# Reading a Two-Sided Interface: Edits to a Minibinder on a Dynein Light Chain

## The surface and the starting design

The target is dynein light chain Tctex-type 1 from Colpodellida, possibly one domain of it. Proteins of this family are light chains of the dynein motor, which moves cargo along microtubules. The surface covered here combines exposed strands with a neighboring helix. One target strand runs from H73 to Y79, another includes Y58 and V60, and the helix offers D39, S42, Q43 and L46.

Target sequence: MTASFSSLKEPTNRIVKQTLDSVLGNVSYSPKEVQNWVDTVSQAILDKMQDLSDGFKYVVTATILQRSNAGFHLSTTCYWDYNHDGSVTFRWENKSMHAIVTVLGIAI

The binder is a 69-residue minibinder.

Starting binder sequence: QRRARVTTTENAGDEPSVTIVVELDGRRMSQTLSIPFAADDEDPAAAEAERREAFANFGRSVRIYDPER

Backbone model:
Amino acid sequence: MTASFSSLKEPTNRIVKQTLDSVLGNVSYSPKEVQNWVDTVSQAILDKMQDLSDGFKYVVTATILQRSNAGFHLSTTCYWDYNHDGSVTFRWENKSMHAIVTVLGIAI
Amino acid sequence: QRRARVTTTENAGDEPSVTIVVELDGRRMSQTLSIPFAADDEDPAAAEAERREAFANFGRSVRIYDPER
Repeated sequence: MTASFSSLKEPTNRIVKQTLDSVLGNVSYSPKEVQNWVDTVSQAILDKMQDLSDGFKYVVTATILQRSNAGFHLSTTCYWDYNHDGSVTFRWENKSMHAIVTVLGIAI
Repeated sequence: QRRARVTTTENAGDEPSVTIVVELDGRRMSQTLSIPFAADDEDPAAAEAERREAFANFGRSVRIYDPER
């Protein structure tokens, strides 16, 4: 009952990176594909988190943005169980786009 | 048993943004994605459409796993 998400952070980062590399690593930004990529990435990560540990509820969010000079900002605030809950945010990019994924783990 | 609540709010203004709030098991996460207006954009209408699509895709990305049985 006292598992902490902190022990999952390293494997969670690996899952997110590997998923993003697999889905986006060999493609260039395409407006018509972005929704499909977001859906694929977010669901695949959720599925892999369930395999990693069933001691948490998970929330996954994702965004995929075309690279531009304008930039972007993502901010996150949480009210949670400080000792057991946690999150990972991973920033990924290639030549044409950025991807940002957050996985929140909420201890059961 | 409570289900997760997910709320998405778009904010107009000088720095357009979307905020997602997820409430689950008494916890709350708020994420705000901001994409500044690019005043020098050659096609401002297309840039606005892309930003709105990015906000929508971010809001629709939310996935929640609750191992409740």

Strand 3 of the binder paired with the target's H73–Y79 strand through the backbones of R28, S30, T32 and S34. Between them, the side chains of R27, M29, Q31 and L33 reached the target. Strand 4 paired with Y58 and V60 through Y65 and R63, and helix 1 added N57, F58 and S61. Two charged contacts stood out: binder R27 with target D85, and binder R63 with target D39.

Structures and outcomes alike are computed; each verdict is a model's opinion of the interface, not a laboratory measurement. Every mutant was built on the incumbent, the best design so far.

## E15R and R28E

The first mutant carried two changes. E15, in a loop, only grazed the target's H73. R28, on strand 3, held Y79 through a backbone-to-backbone hydrogen bond.

If E15R and R28E are engineered into this binder together, the target is predicted to find it an essentially unchanged partner. The incumbent stayed. R15 found no lasting contact, while E28 kept the backbone bond to Y79. That bond does not depend on the side chain, which may be why the charge reversal cost so little.

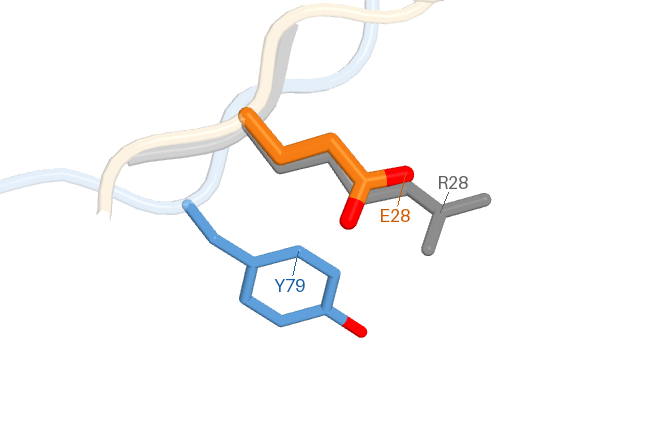
Close-up of R28E beside target residue Y79, with the old side chain in gray, the new one in orange and the target in blue. These views use one predicted model apiece and draw its polar contacts as dashes; the text counts only contacts that most of the models share.

## D25Y and L33F

D25, in a loop, formed a salt bridge with the target's K57. L33, on strand 3, rested against F72. The second mutant changed both, to tyrosine and phenylalanine.

D25Y with L33F: a much worse binder, by prediction, and the incumbent was kept. Y25 still touched K57 but had lost the salt bridge. F33 moved onto T63, L74 and I100, and Q31 lost its hydrogen bond to T76. The missing charge pair and the bulkier ring may both have contributed; the pair cannot be separated.

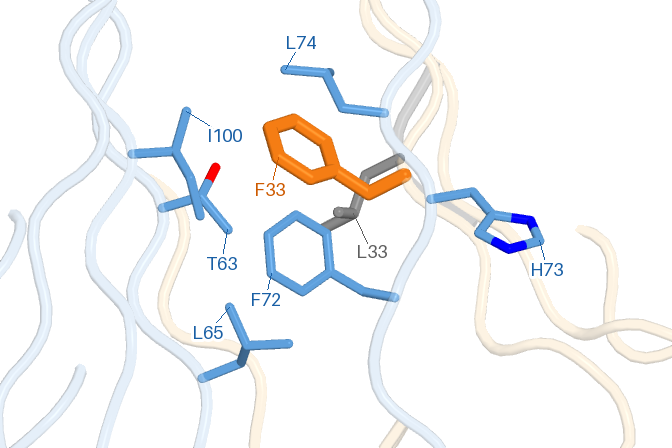
Close-up of L33F among target residues T63, L65, F72, H73, L74 and I100.

## R63E and Y65F

Both changes fell on strand 4. R63 made a salt bridge with D39, bonded to Q43 and lay against S42, Q43 and L46. Y65 covered L46, Q50 and Y58. Both also paired with the target strand through their backbones.

For the variant R63E plus Y65F, the predicted affinity showed a loss, so the incumbent remained. F65 kept every listed contact of Y65. E63 kept its backbone bond to V60 but placed a negative charge near the negative D39. Repulsion there is the likelier reason, although the two changes were made together.

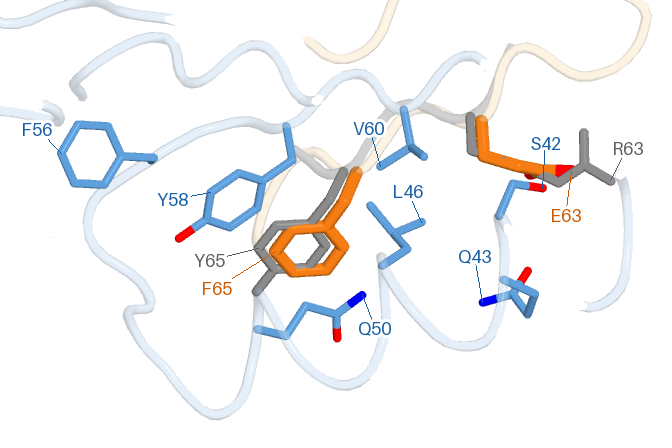
Close-up of R63E and Y65F with target residues S42, Q43, L46, Q50, F56, Y58 and V60.

## R27D and R63E

This mutant reversed the charge at both arginine sites. R27, on strand 3, formed a salt bridge with D85, bonded to the backbone of A107 and lay against W80 and I106. R63 held D39 as before.

If R27D and R63E are engineered in together, the target is expected to find the binder a far looser partner. The incumbent was retained. D27 still touched W80 and I106, but it now faced D85 with like charge, as E63 faced D39. Two attractions had become two probable repulsions.

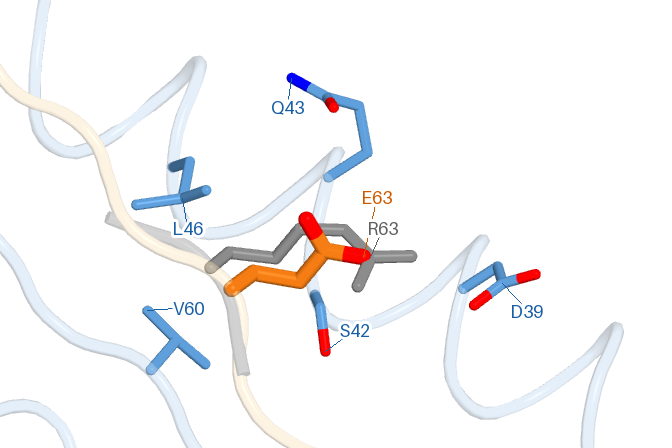
Close-up of R63E with target residues D39, S42, Q43, L46 and V60.

## L33Q and F58N

L33 lay against F72, and F58, on helix 1, covered A62, T63 and L74. Both greasy side chains were exchanged for polar ones.

L33Q with F58N: a worse binder, the model predicted, and the incumbent stood. Q33 gained a hydrogen bond to T63 and touched F72 as well, yet N58 kept only a contact with L65. The loss of nonpolar surface probably outweighed the added bond, though neither change was tested alone.

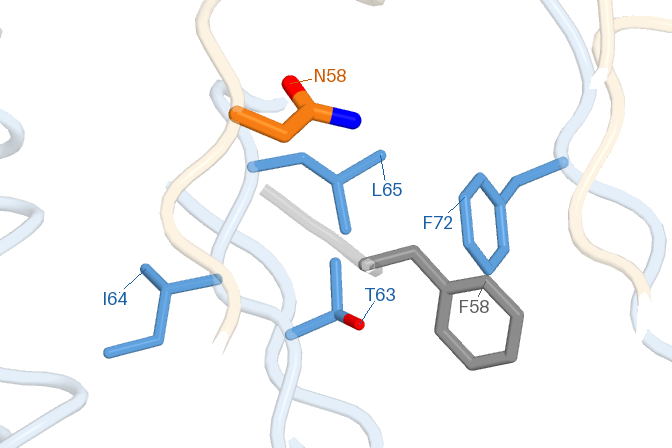
Close-up of F58N, with the old binder laid onto the new pose, near target residues T63, I64, L65 and F72.

## R63N and I64T

R63 was changed again, this time to a neutral residue, alongside its strand 4 neighbor I64, which rested on V59.

For the variant R63N plus I64T, the predicted affinity again fell, and the incumbent was unchanged. N63 bonded to S42 and Q43 and kept its backbone pairing, but it could not form the salt bridge with D39. T64 still touched V59, with less nonpolar surface. The lost charge pair is a plausible cause, with I64T a possible contributor.

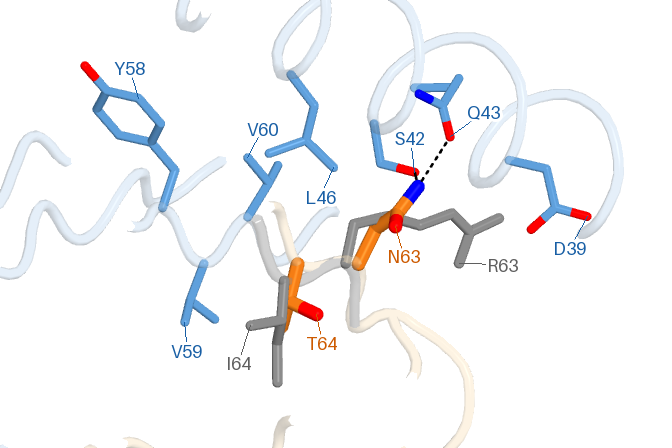
Close-up of R63N and I64T with target residues D39, S42, Q43, L46, Y58, V59 and V60.

## R27K and E53D

Here R27 kept its positive charge but changed its shape. E53, on helix 1, made only slight contact with P31 and was shortened to aspartate.

If R27K and E53D are engineered into this binder, the target is predicted to find it about the same partner as before. The incumbent stayed in place. K27 preserved the salt bridge with D85 and the contacts with W80 and I106, though not the bond to A107's backbone. D53 touched nothing steadily. Retained charge at position 27 may explain the parity.

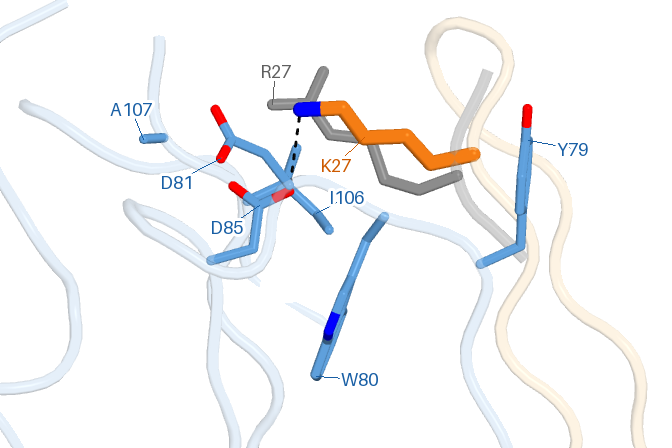
Close-up of R27K with target residues Y79, W80, D81, D85, I106 and A107.

## R28Q and M29R

R28 contributed its backbone bond to Y79. Its neighbor M29 lay against C78 and L104. The mutant replaced them with glutamine and arginine.

R28Q with M29R: a worse binder, according to the prediction, so the incumbent was kept. Q28 held the same backbone bond. R29 still touched C78 and L104 and added T76, so the contacts alone do not explain the loss. One possibility is that a charged group is poorly suited to a spot beside L104.

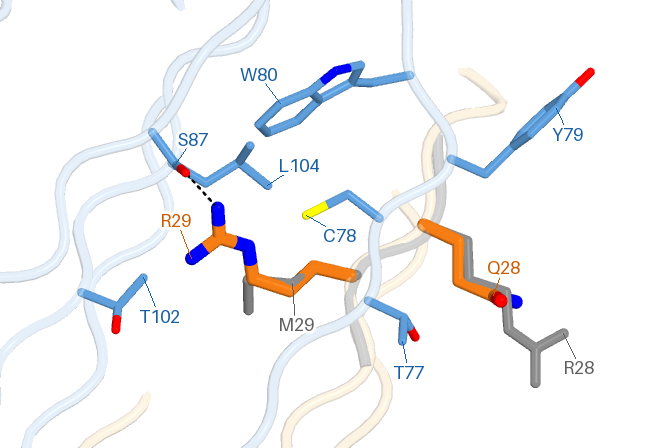
Close-up of M29R and R28Q with target residues T77, C78, Y79, W80, S87, T102 and L104.

## P36Q and I64S

P36, at the end of strand 3, brushed A70, G71 and F72. I64 rested on V59. Both became polar.

For the variant P36Q plus I64S, the predicted affinity declined, and the incumbent remained. Q36 gained a backbone-to-backbone hydrogen bond with G71, but S64 was left with only faint contact around V59. Serine's small, polar side chain probably gave up useful nonpolar contact, which the new bond did not repay.

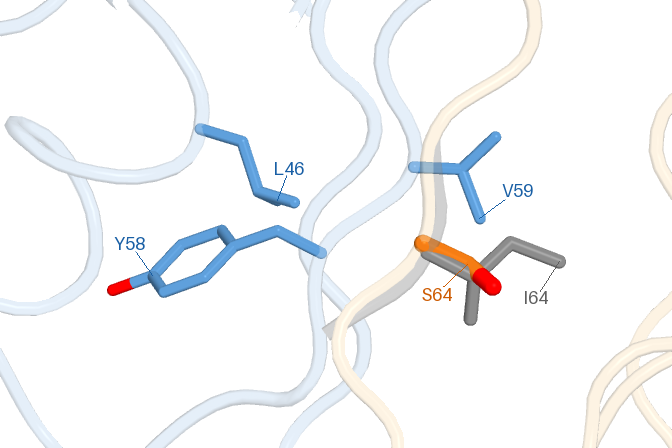
Close-up of I64S with target residues L46, Y58 and V59.

## R27E and R28G

R27 once more lost its positive charge, while R28 was stripped to glycine. The incumbent's R27 held D85 and A107; R28 paired with Y79.

If R27E and R28G are engineered in, the target is predicted to find the binder a looser partner. The incumbent was not replaced. G28 kept the backbone bond, but E27 sat near D85 with like charge and no longer touched W80. Repulsion at D85 is the simplest inference, though glycine's flexibility could also have mattered.

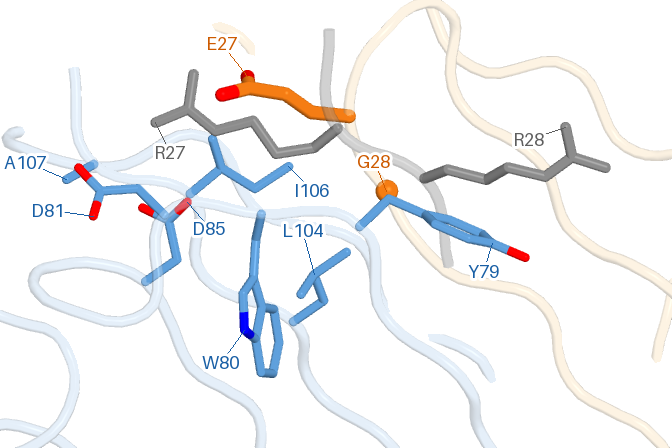
Close-up of R27E and R28G with target residues Y79, W80, D81, D85, L104, I106 and A107.

## P36E and E53R

Position 36 now received glutamate, and position 53 arginine. In the incumbent, P36 touched A70, G71 and F72 lightly, and E53 did the same with P31.

P36E with E53R: a better binder, by prediction, and it became the new incumbent. E36 formed a backbone-to-backbone bond with G71. R53 bonded to Y29 and lay against P31. Nearby, N57 moved off Q35 and L33 off F72. The new contacts at both sites may have helped, but the gain belongs to the pair.

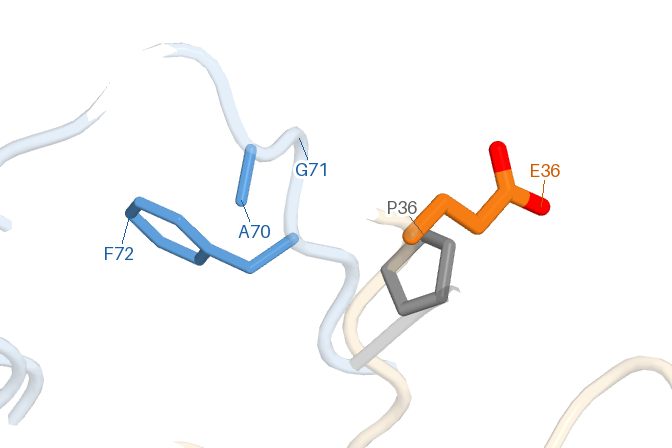
Close-up of P36E with target residues A70, G71 and F72.

## L33Y and R53Y

In the new incumbent, L33 lay against T63, while R53 bonded to Y29 and touched P31. Both were changed to tyrosine.

For the variant L33Y plus R53Y, the predicted affinity dropped heavily, and the incumbent held. Y33 bonded to T63 and reached F72 and L74, yet Q31 lost its bond to T76. Y53 made only weak contact with Y29, P31 and Q66. The larger ring at 33 may have disturbed its surroundings; the weakened contact at 53 is another candidate.

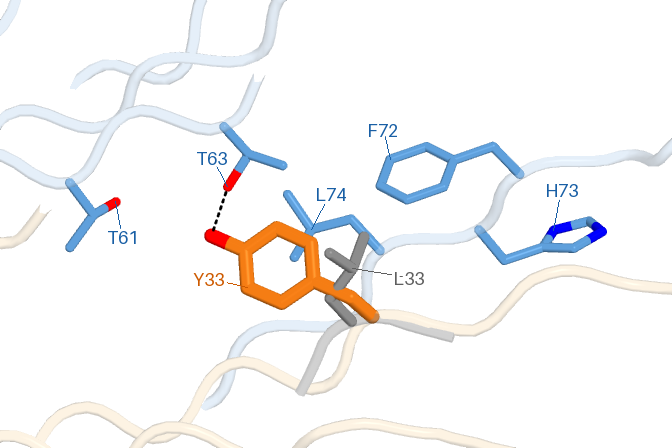
Close-up of L33Y with target residues T61, T63, F72, H73 and L74.

## E36Q and N57F

E36 paired with G71 through its backbone. N57, on helix 1, bonded to T63 and to the backbone of I64, and lay against V38.

If E36Q and N57F are engineered in, the target is expected to find the binder a much looser partner. The incumbent stayed. Q36 kept its pairing with G71. F57 instead contacted Y29 and P31, and Q31 lost its contacts with T76 and T102. Phenylalanine cannot make the side-chain hydrogen bonds that asparagine made, a likely part of the loss.

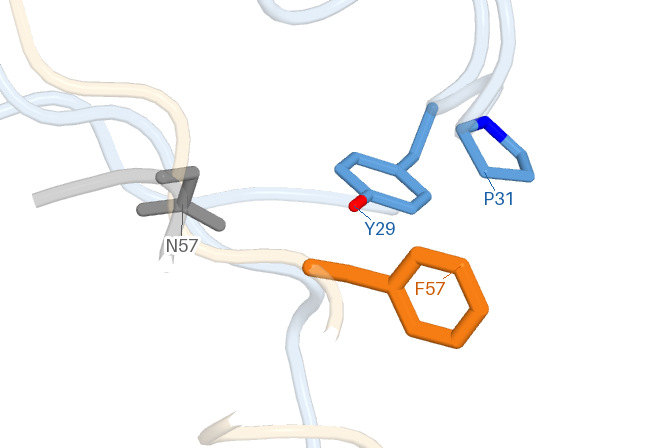
Close-up of N57F, with the old binder laid onto the new pose, near target residues Y29 and P31.

## S61F and I64Y

S61, on helix 1, fitted against T61 and A62, with its backbone bonded to S42 and its side chain to A62's backbone. I64 rested on V59. Both received large aromatic rings.

S61F with I64Y: a far worse binder, the model predicted, leaving the incumbent in place. F61 shifted onto V38 and D39, keeping a backbone bond to A62 but not the one to S42. Y64 still touched V59. Excess bulk is the probable problem, especially where serine had fitted closely.

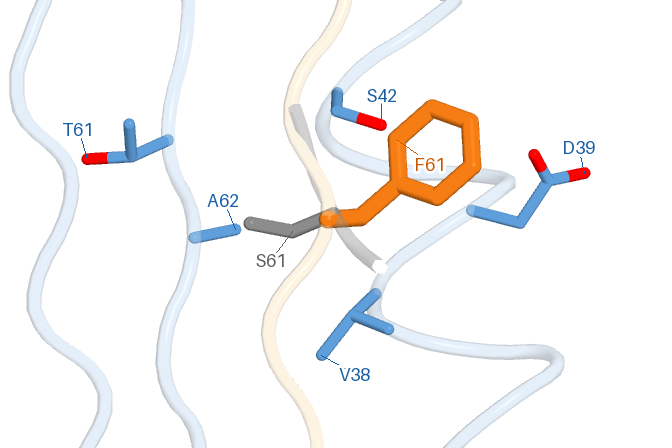
Close-up of S61F with target residues V38, D39, S42, T61 and A62.

## F37L and E42P

Both changes lay in loops. F37 rested on A70, whereas E42 had no steady contact with the target.

For the variant F37L plus E42P, the predicted affinity rose, and this mutant became the incumbent. The contacts do not explain why: L37 touched A70 only lightly, P42 touched nothing, and R53 lost its bond to Y29 while gaining contact with V34. Proline may have stiffened the loop, but that is conjecture.

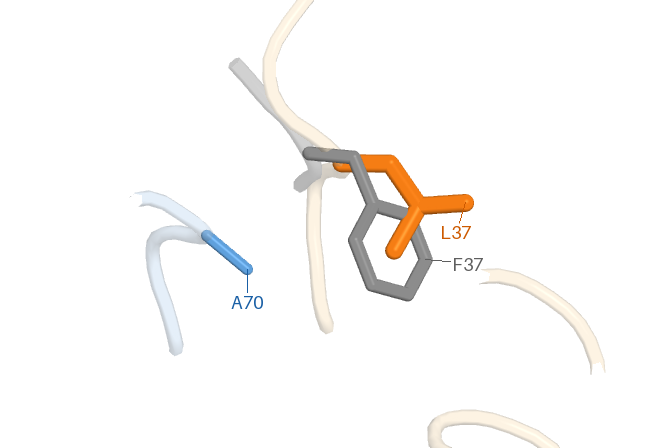
Close-up of F37L beside target residue A70.

## A4P and S30R

A4, in a loop, did not contact the target. S30, on strand 3, paired with T77 through its backbone.

If A4P and S30R are engineered into this binder, the target is predicted to find it a tighter partner. The mutant became the incumbent. P4 remained clear of the target, and R30 kept the same backbone bond, with no side-chain contact seen. The interface offers no clear reason for the gain.

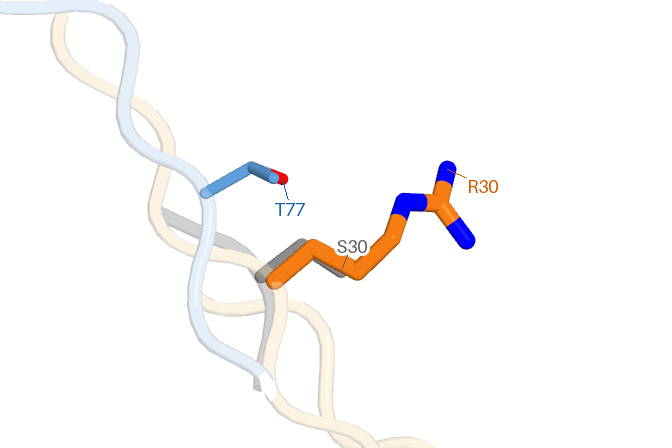
Close-up of S30R beside target residue T77.

## The best design

That last mutant was the best design overall, carrying A4P, S30R, P36E, F37L, E42P and E53R. It was predicted to bind far better than the starting design.

Final binder sequence: QRRPRVTTTENAGDEPSVTIVVELDGRRMRQTLSIELAADDPDPAAAEAERRRAFANFGRSVRIYDPER

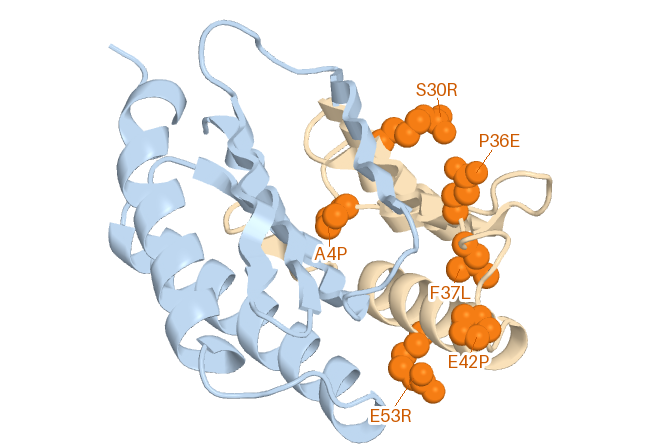
The whole final complex, with the target in pale blue, the binder in pale orange and the side chains that differ from the start as orange spheres.

## What this target wants from a binder

The predictions favor a binder that pairs its strands with both target strands and places positive charge near D85 and D39. At position 27, arginine and lysine both kept the salt bridge, while both acids came with losses. At 63, arginine was favored over asparagine and glutamate. D25 and D66 suit the positive K57, though D25 was tested only once and D66 never.

Nonpolar side chains of moderate size appear to suit positions 33 and 64: every polar or aromatic replacement there accompanied a loss, always with a partner change. M29 and F58 also look best left nonpolar, on thinner evidence. N57 seems valuable for its hydrogen bonds and S61 for its smallness. Backbone pairing at 28 tolerated a new side chain in one mutant, but pairing alone did not guarantee success, as P36Q with I64S showed.

The predictions therefore caution against acids facing D39 or D85, and against large rings at 33, 57 or 61. Glutamate at 36 and arginine at 53 are favored as a pair, while the gains from the loop changes and S30R remain unexplained by contacts.